The target is a bacterial SDR family NAD(P)-dependent oxidoreductase.

Target sequence: HGVLNCSRHALAQMVEAGRGGRIVTVISDAGRVGEIHGLEAYSAAKAGAAGVTRSLARLGGRHGVTANCVALGGTRTPATAELLDDPETARKVFASYMLRRPGEPTDGAGLVVVLASRAGAWVTGQTIPVNGGYSVAL

Starting binder: MVEVITLEELKKKKKPGGVPFVVFAESPDTVKFYAVFDDDVYLVRDLTSLSPEDRDSPEFLEELTEQVTEFMSWMAEFVEAAEEEEEEEQ

In silico complex, binder last:
């Protein structure tokens, strides 16, 4: 399980150095843009990432390490840009999103940066949807 | 075992298993970006050239934001392409 192995390795290095750290895992919470259903594989992977995140946060907390997960909603790509430039199509595709639009790659970057900085020091063990209001629980 | 590759090499990979994850690991001396596919882990960025006293600076935060945005763009495109290949194989 690559996420677990990668994250355990990073945590071990941070513990050994004794200076704390931040682990932020980013996952896609949605399948292909234009599909309003997540695939079962993405749902299972999301649950696994959330579990790993909680475990890392528990282990790392005593060592000044936070661990969090950011779950991104459907995000605009060059492959889908022309399709989504049609307002009728965009409205149908993103009707389940409270913000009624696709995400942009920048929409989640700010949160990741906050979680990776000193500003995020009190947030740990969390899986946070950044999805325009599509999913309310992980 | 962690393989070191460039983002361009990562973009060329086909049929990686499972759902991709990006892991950002920040410590006082380094920021590392990993792309993870099931059991395959790739180190794609290592920003150890950044000064430790710069890690809360506007310059560091801007660089981090740019790098994070680039990886999030890649992740979104990868998810789209992988689902297209799955449909074609069916």
């Amino acid at each position: 399980h690559g996420v677990l192995n990668c994250s355990r390795h990073a945590l071990a290095q941070m513990v050994e150095a004794g200076r704390g750290g931040r682990i932020v895992t980013v996952i896609s919470d949605a399948g292909r843009v234009g599909e309003i259903h997540g695939l079962e594989a993405y749902s299972a992977a999301k649950a696994g990432a959330a579990g790993v995140t909680r475990s890392l946060a528990r282990l790392g907390g005593r060592h000044g390490v936070t661990a969090n997960c950011v779950a991104l909603g459907g995000t605009r790509t060059p492959a889908t840009a022309e399709l989504l430039d049609d307002p009728e199509t965009a409205r149908k595709v993103f009707a389940s999103y409270m913000l009624r639009r696709p995400g942009e790659p920048t929409d989640g970057a700010g949160l990741v940066v906050v979680l990776a900085s000193r500003a995020g020091a009190w947030v740990t063990g969390q899986t946070i949807p950044v999805n325009g209001g599509y999913s309310v629980a992980l | 075992m962690v393989e070191v590759i460039t983002l361009e090499e990562l973009k060329k990979k086909k049929k990686p298993g499972g759902v991709p994850f990006v892991v950002f690991a920040e410590s006082p001396d380094t920021v590392k970006f990993y792309a993870v596919f099931d059991d395959d882990v790739y180190l794609v960025r290592d920003l150890t050239s950044l000064s430790p006293e710069d890690r809360d600076s506007p310059e560091f935060l801007e660089e981090l934001t740019e790098q994070v945005t680039e990886f999030m763009s890649w992740m979104a495109e990868f998810v789209e392409a992988a689902e297209e290949e799955e449909e074609e194989e069916q």

All structures here are computed, and every statement about binding comes from a prediction of the interface, not from a measurement.

## Mutant 1: positions 20, 36, 65 and 77

The binder receives P20->Q, V36->Y, T65->S and E77->M, and the modelled interaction gets weaker. On the binder's second strand, V36 packs against target G2, V3 and C6, whereas tyrosine misses V3. In the second helix, E77 rests on target T77 and P78, but methionine finds no steady partner. Positions 20 and 65 only graze the target before and after. The binder's V19 and D38 also lose contacts, so the cause is hard to place, and the starting binder remains the working design.

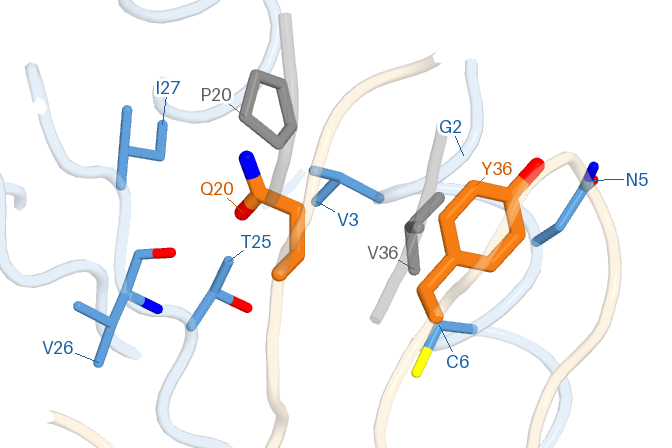
V36->Y and P20->Q near target G2, V3, C6 and T25 to I27, with old side chains in gray, new ones in orange and target residues in blue. These views use one predicted model apiece and draw its polar contacts as dashes; the description keeps to bonds found in a majority of the models.

## Mutant 2: positions 24, 36 and 64

With F24->L, V36->L and L64->D, the modelled interaction gets much weaker, and the binder has no reliable placement. In the working design, F24 on the first strand lies against target V24, V26 and V112, while L64 in the second helix meets target V113. A charged aspartate beside that greasy valine is a plausible culprit, though it is not tested alone.

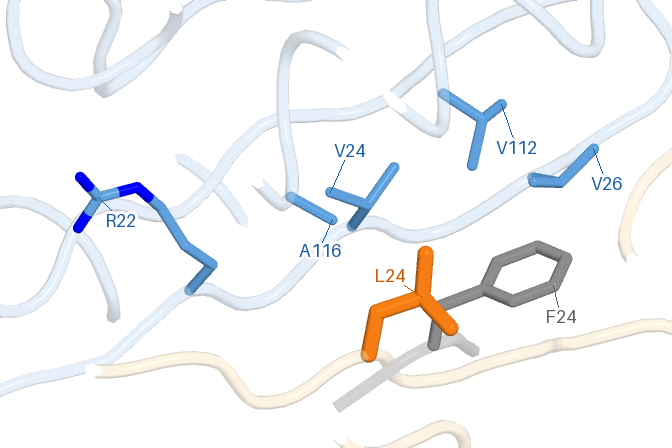
F24->L beside target V24, V26 and V112.

## Mutant 3: positions 24, 39 and 41

Combining F24->L, D39->E and V41->T weakens the modelled interaction. Leucine keeps the backbone hydrogen bond to target V24 but loses the ring's packing. E39, in a loop, drops the hydrogen bond that aspartate makes to the backbone of target H1. On the third strand, the more polar T41 gives up valine's contacts with target G2 and C6. Any of these losses could contribute.

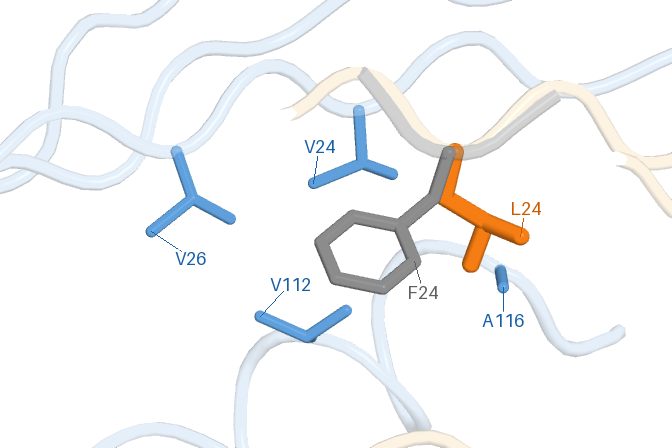
F24->L with target V24, V26, V112 and A116.

## Mutant 4: position 80

The single replacement E80->Q leaves the modelled interaction about the same. E80, in the binder's second helix, forms a salt bridge with target R32, packs on T80 and hydrogen-bonds to the backbone of V33. Neutral glutamine only brushes the surface. The salt bridge seems dispensable, perhaps because the binder's E84 and E87 also pair with that arginine. The working design keeps E80.

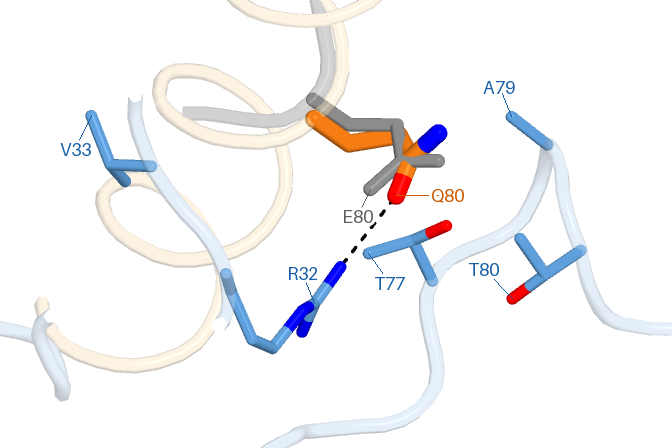
E80->Q near target R32, V33 and T80.

## Mutant 5: position 22

V22->I makes the modelled interaction stronger. Both residues hydrogen-bond through their backbone to target V26, helping the binder's first strand pair with a target strand. Elsewhere, binder S27 gains contact with target M14 and binder M75 with target S28, while binder V23 leaves target T25. Isoleucine retains valine's strand-friendly branching and adds a carbon, which may subtly reseat the binder, but its own contacts do not explain the gain. I22 enters the working design.

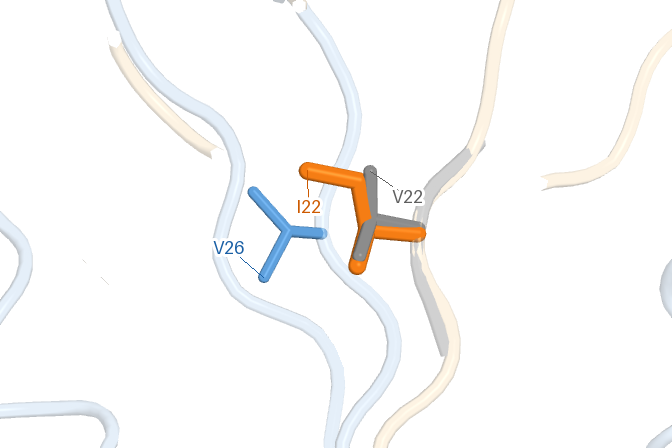
V22->I opposite target V26.

## Mutant 6: positions 23, 34 and 55

After V23->Y, Y34->L and R55->I, the modelled interaction is far weaker, with no dependable binding arrangement. Binder V23 and Y34, on the first and second strands, both pack on target C6 beforehand, while R55 sits in a loop without a steady partner. Enlarging one neighbour of the cysteine and shrinking the other may spoil the fit there.

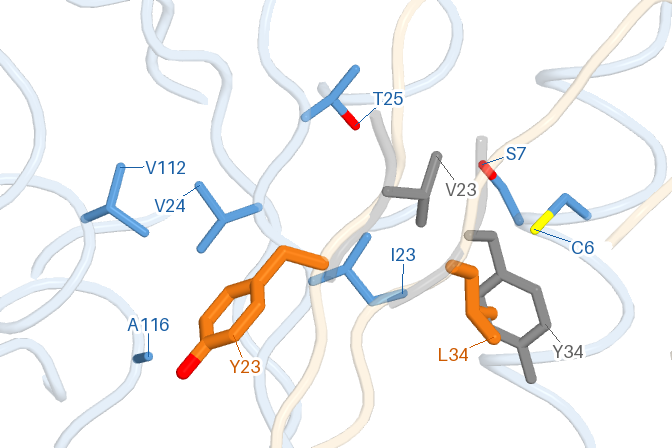
V23->Y and Y34->L around target C6, I23 and T25.

## Mutant 7: positions 22, 29, 41 and 64

This mutant carries I22->Q, D29->L, V41->A and L64->V. The modelled interaction weakens sharply. Q22 preserves the backbone bond to target V26, but leucine cannot replace the salt bridge between the binder's loop residue D29 and target R19. A41 retains target C6 and loses G2. V64 actually touches more of the target, adding A109 and V112 to V113, so a wider reach at one position does not guarantee a better complex.

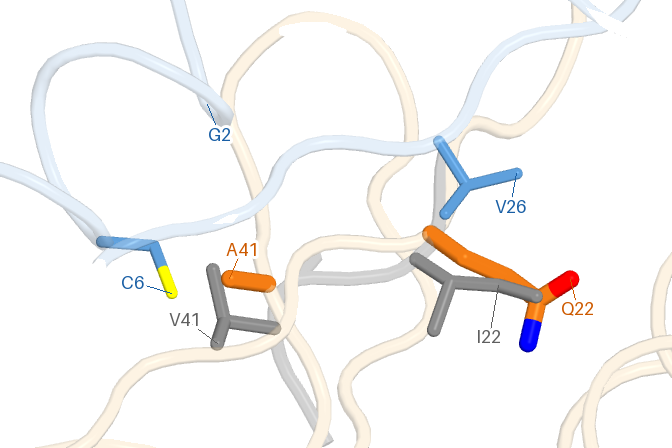
I22->Q and V41->A with target V26, G2 and C6.

## Mutant 8: positions 20, 26 and 29

P20->L, E26->L and D29->M together give a weaker modelled interaction. Unlike proline, leucine has a backbone NH, and L20 gains a backbone hydrogen bond with target S28. L26 keeps the strand pairing with target R22 and adds packing on A116. However, M29 loses the salt bridge to target R19, and binder M72 slips off target V26 and V112. These losses may outweigh the gains.

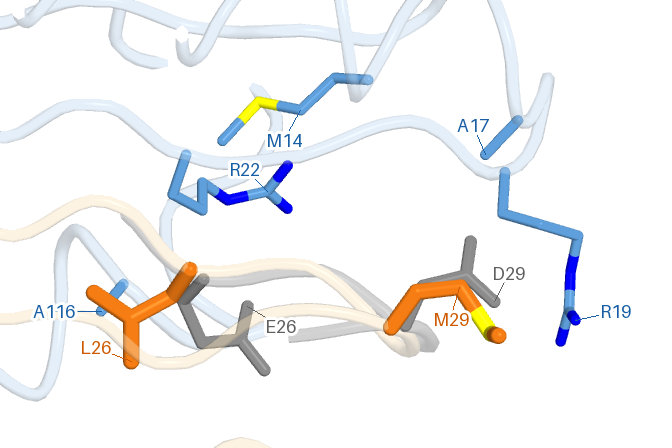
E26->L and D29->M near target R19, R22 and A116.

## Mutant 9: positions 24, 39 and 72

The replacements are F24->L, D39->E and M72->I, and the modelled interaction strengthens. L24 again keeps only its backbone bond, and position 39 stays at the fringe. In the second helix, I72 gives up methionine's contacts with target V26 and V112, keeps L72, G108 and A109, and adds P105. Binder E83 trades a hydrogen bond to target Y42 for one to H37.

F24->L and D39->E also appear in the weaker mutant 3, which makes the compact, hydrophobic I72 a tempting explanation. That mutant also has T41 and lacks I22, though, so the comparison is not clean. All three replacements join the working design.

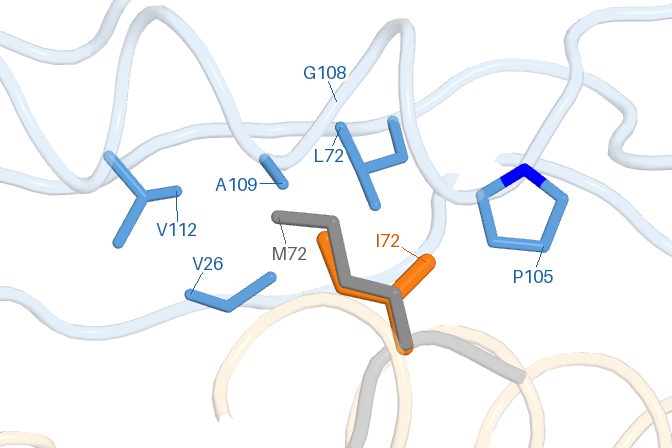
M72->I among target V26, L72, P105, G108, A109 and V112.

## Mutant 10: position 80

E80->A brings no real change in the modelled interaction. Alanine still touches target R32 but forms neither the salt bridge nor the hydrogen bond to target V33. As with glutamine, the charge here appears optional. E80 stays.

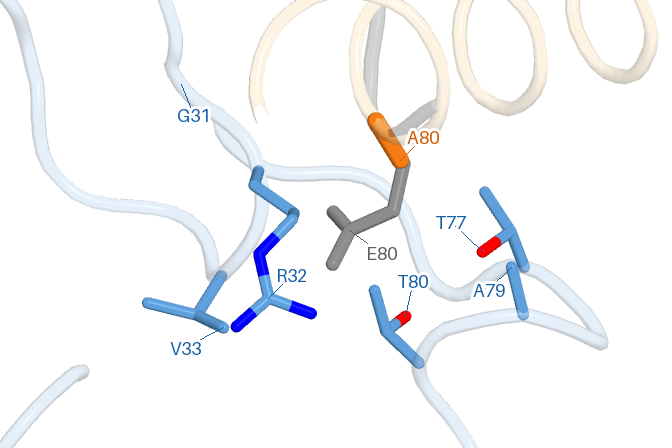
E80->A beside target R32, V33 and T80.

## Mutant 11: positions 39, 68, 73 and 80

With E39->H, V68->W, S73->F and E80->S, the modelled interaction becomes much weaker. In the second helix, W68 keeps valine's contacts with target A109 and V112 and reaches V26, while F73 meets target P78 in place of P105. Neither H39 nor S80 holds a steady contact. Since position 80 tolerates other neutral residues, the bulky rings are likelier suspects, possibly crowding the helix against the target.

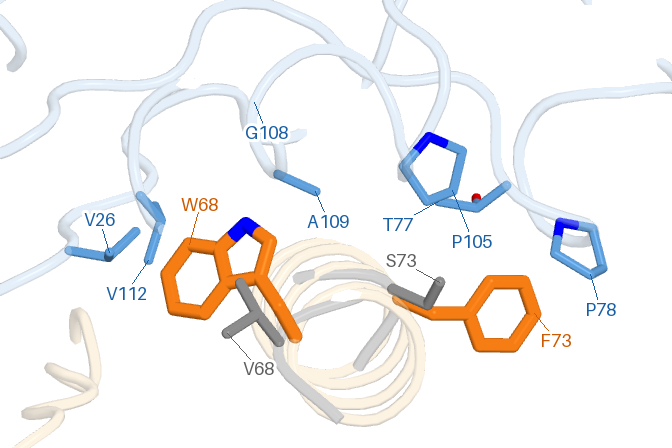
V68->W and S73->F near target V26, P78, P105, A109 and V112.

## Mutant 12: position 75

On its own, M75->P greatly weakens the modelled interaction. Methionine reaches from the binder's second helix to target V26, I27 and S28, and proline holds none of these contacts. Proline also cannot donate the backbone hydrogen bond a helix needs. Binder I72, E77 and E80 each lose a contact too, which suggests a distorted helix as well as a missing side chain.

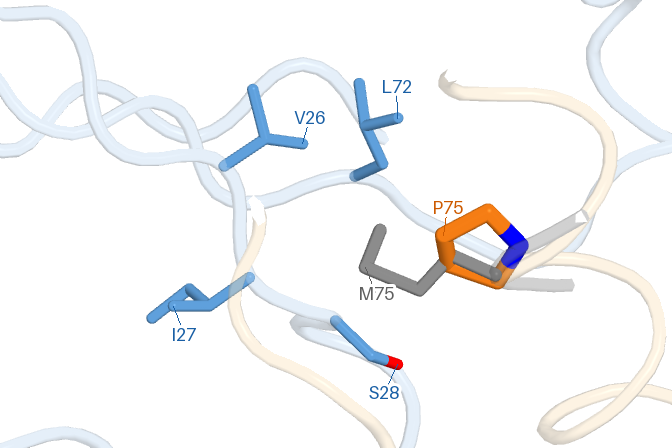
M75->P facing target V26, I27, S28 and L72.

## Mutant 13: positions 26, 36, 38 and 73

E26->V, V36->W, D38->G and S73->E go in together, and the modelled interaction gets stronger. The binder's new V26 keeps the backbone bond to target R22, and valine generally suits a strand better than glutamate. W36 packs on target V3 but loses G2, G38 drops its loop's backbone bond to target G2, and E73 meets target P105 as serine does. These contacts do not account for the gain. All four replacements are carried into the working design.

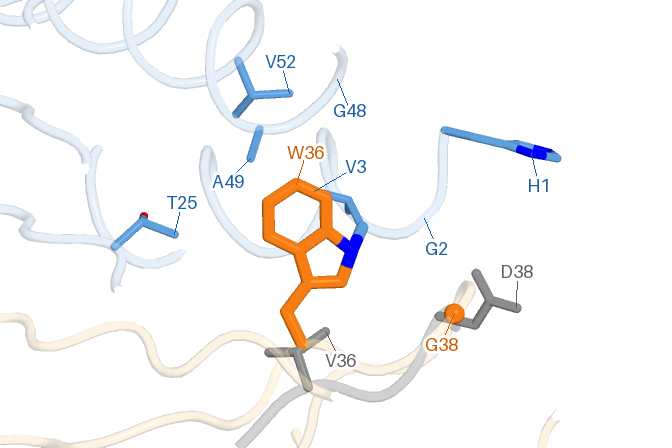
V36->W and D38->G near target H1, G2 and V3.

## Mutant 14: positions 23, 24 and 77

V23->A, L24->E and E77->F leave the modelled interaction far weaker. The binder shifts position, A23 loses valine's packing on target T25, and E24 no longer makes the backbone bond to target V24. F77 merely skims target A79, leaving T77 and P78. A charge facing a hydrophobic patch, next to a shortened side chain, probably unsettles the strand pairing.

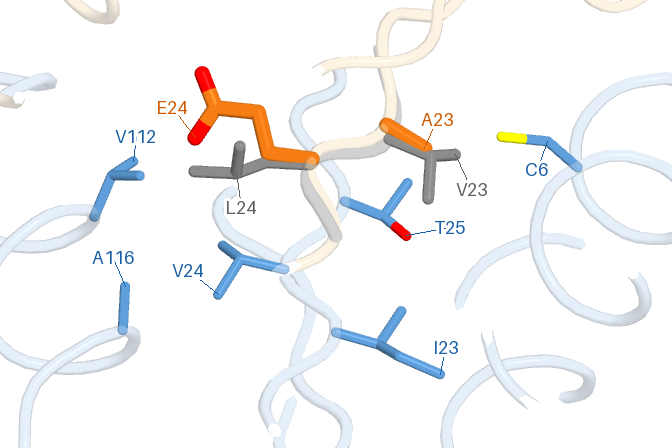
L24->E and V23->A near target I23, V24, T25 and V112.

## Mutant 15: position 26

The modelled interaction gets weaker with V26->Q alone. Glutamine keeps the backbone bond to target R22 and even adds a hydrogen bond to the backbone of target A116, but the neighbouring binder S27 loses target M14. Branched valine may hold the end of the strand in a better shape, so it stays in the working design.

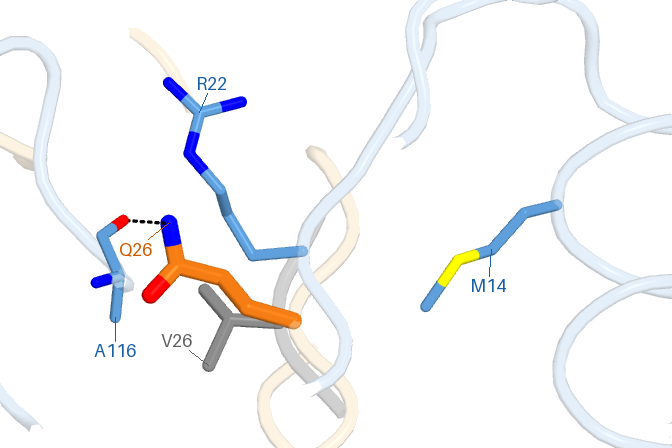
V26->Q with target M14, R22 and A116.

## Mutant 16: position 77

Making E77->D leaves the modelled interaction essentially unchanged. The shorter aspartate keeps the charge but gives up close packing on target T77 and P78, while binder E87 gains packing on target R32. The lost contacts seem to matter little, and E77 is retained.

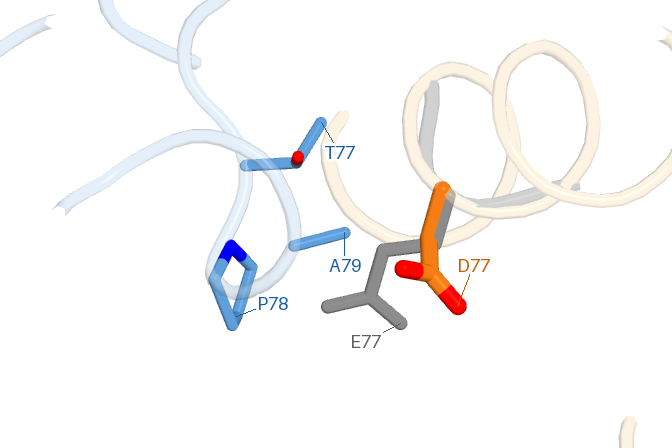
E77->D beside target T77, P78 and A79.

## What the predictions favor

The best design overall is mutant 13, which carries V22->I, F24->L, E26->V, V36->W, D38->G, D39->E, M72->I and S73->E. Its modelled interaction is much stronger than the starting binder's, and its interface is predicted with confidence.

Final binder: MVEVITLEELKKKKKPGGVPFIVLAVSPDTVKFYAWFGEDVYLVRDLTSLSPEDRDSPEFLEELTEQVTEFIEWMAEFVEAAEEEEEEEQ

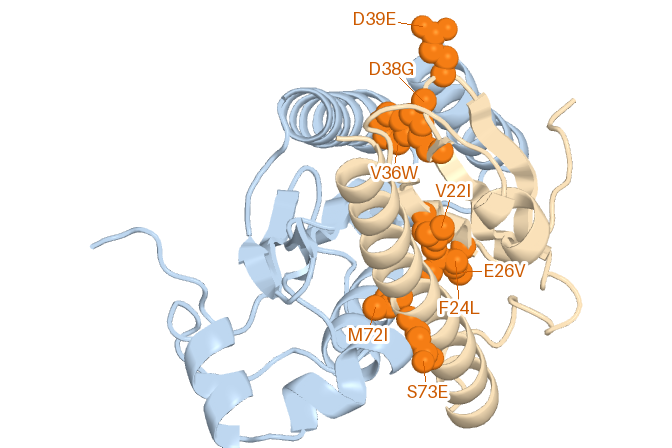
The whole final complex, with the target in pale blue, the binder in pale orange and side chains that differ from the start as orange spheres.

The predictions favor a binder strand whose positions 22, 24 and 26 pair through the backbone with target V26, V24 and R22. The clearest side-chain preferences are isoleucine over valine at binder position 22 and valine over glutamine at 26. Hydrophobic F21, V23 and L24 complete this stretch, and binder W36 and V41 cover target V3 and C6.

The second helix does best with a nonpolar face of moderate size: binder L64, V68 and I72 against the target surface from P105 to V113, and M75 against target V26 to S28. Around the edges, acidic binder residues meet target arginines, with D29 at R19, D56 at R118, and E80, E84 and E87 at R32. E80 can lose its charge and E77 can be shortened with little predicted effect.

The clearest thing to avoid is proline at binder position 75. Acidic residues at 24 or 64, large rings at 23, 68 or 73, and loss of D29 all accompany weaker predicted binding, although each is seen only alongside other replacements.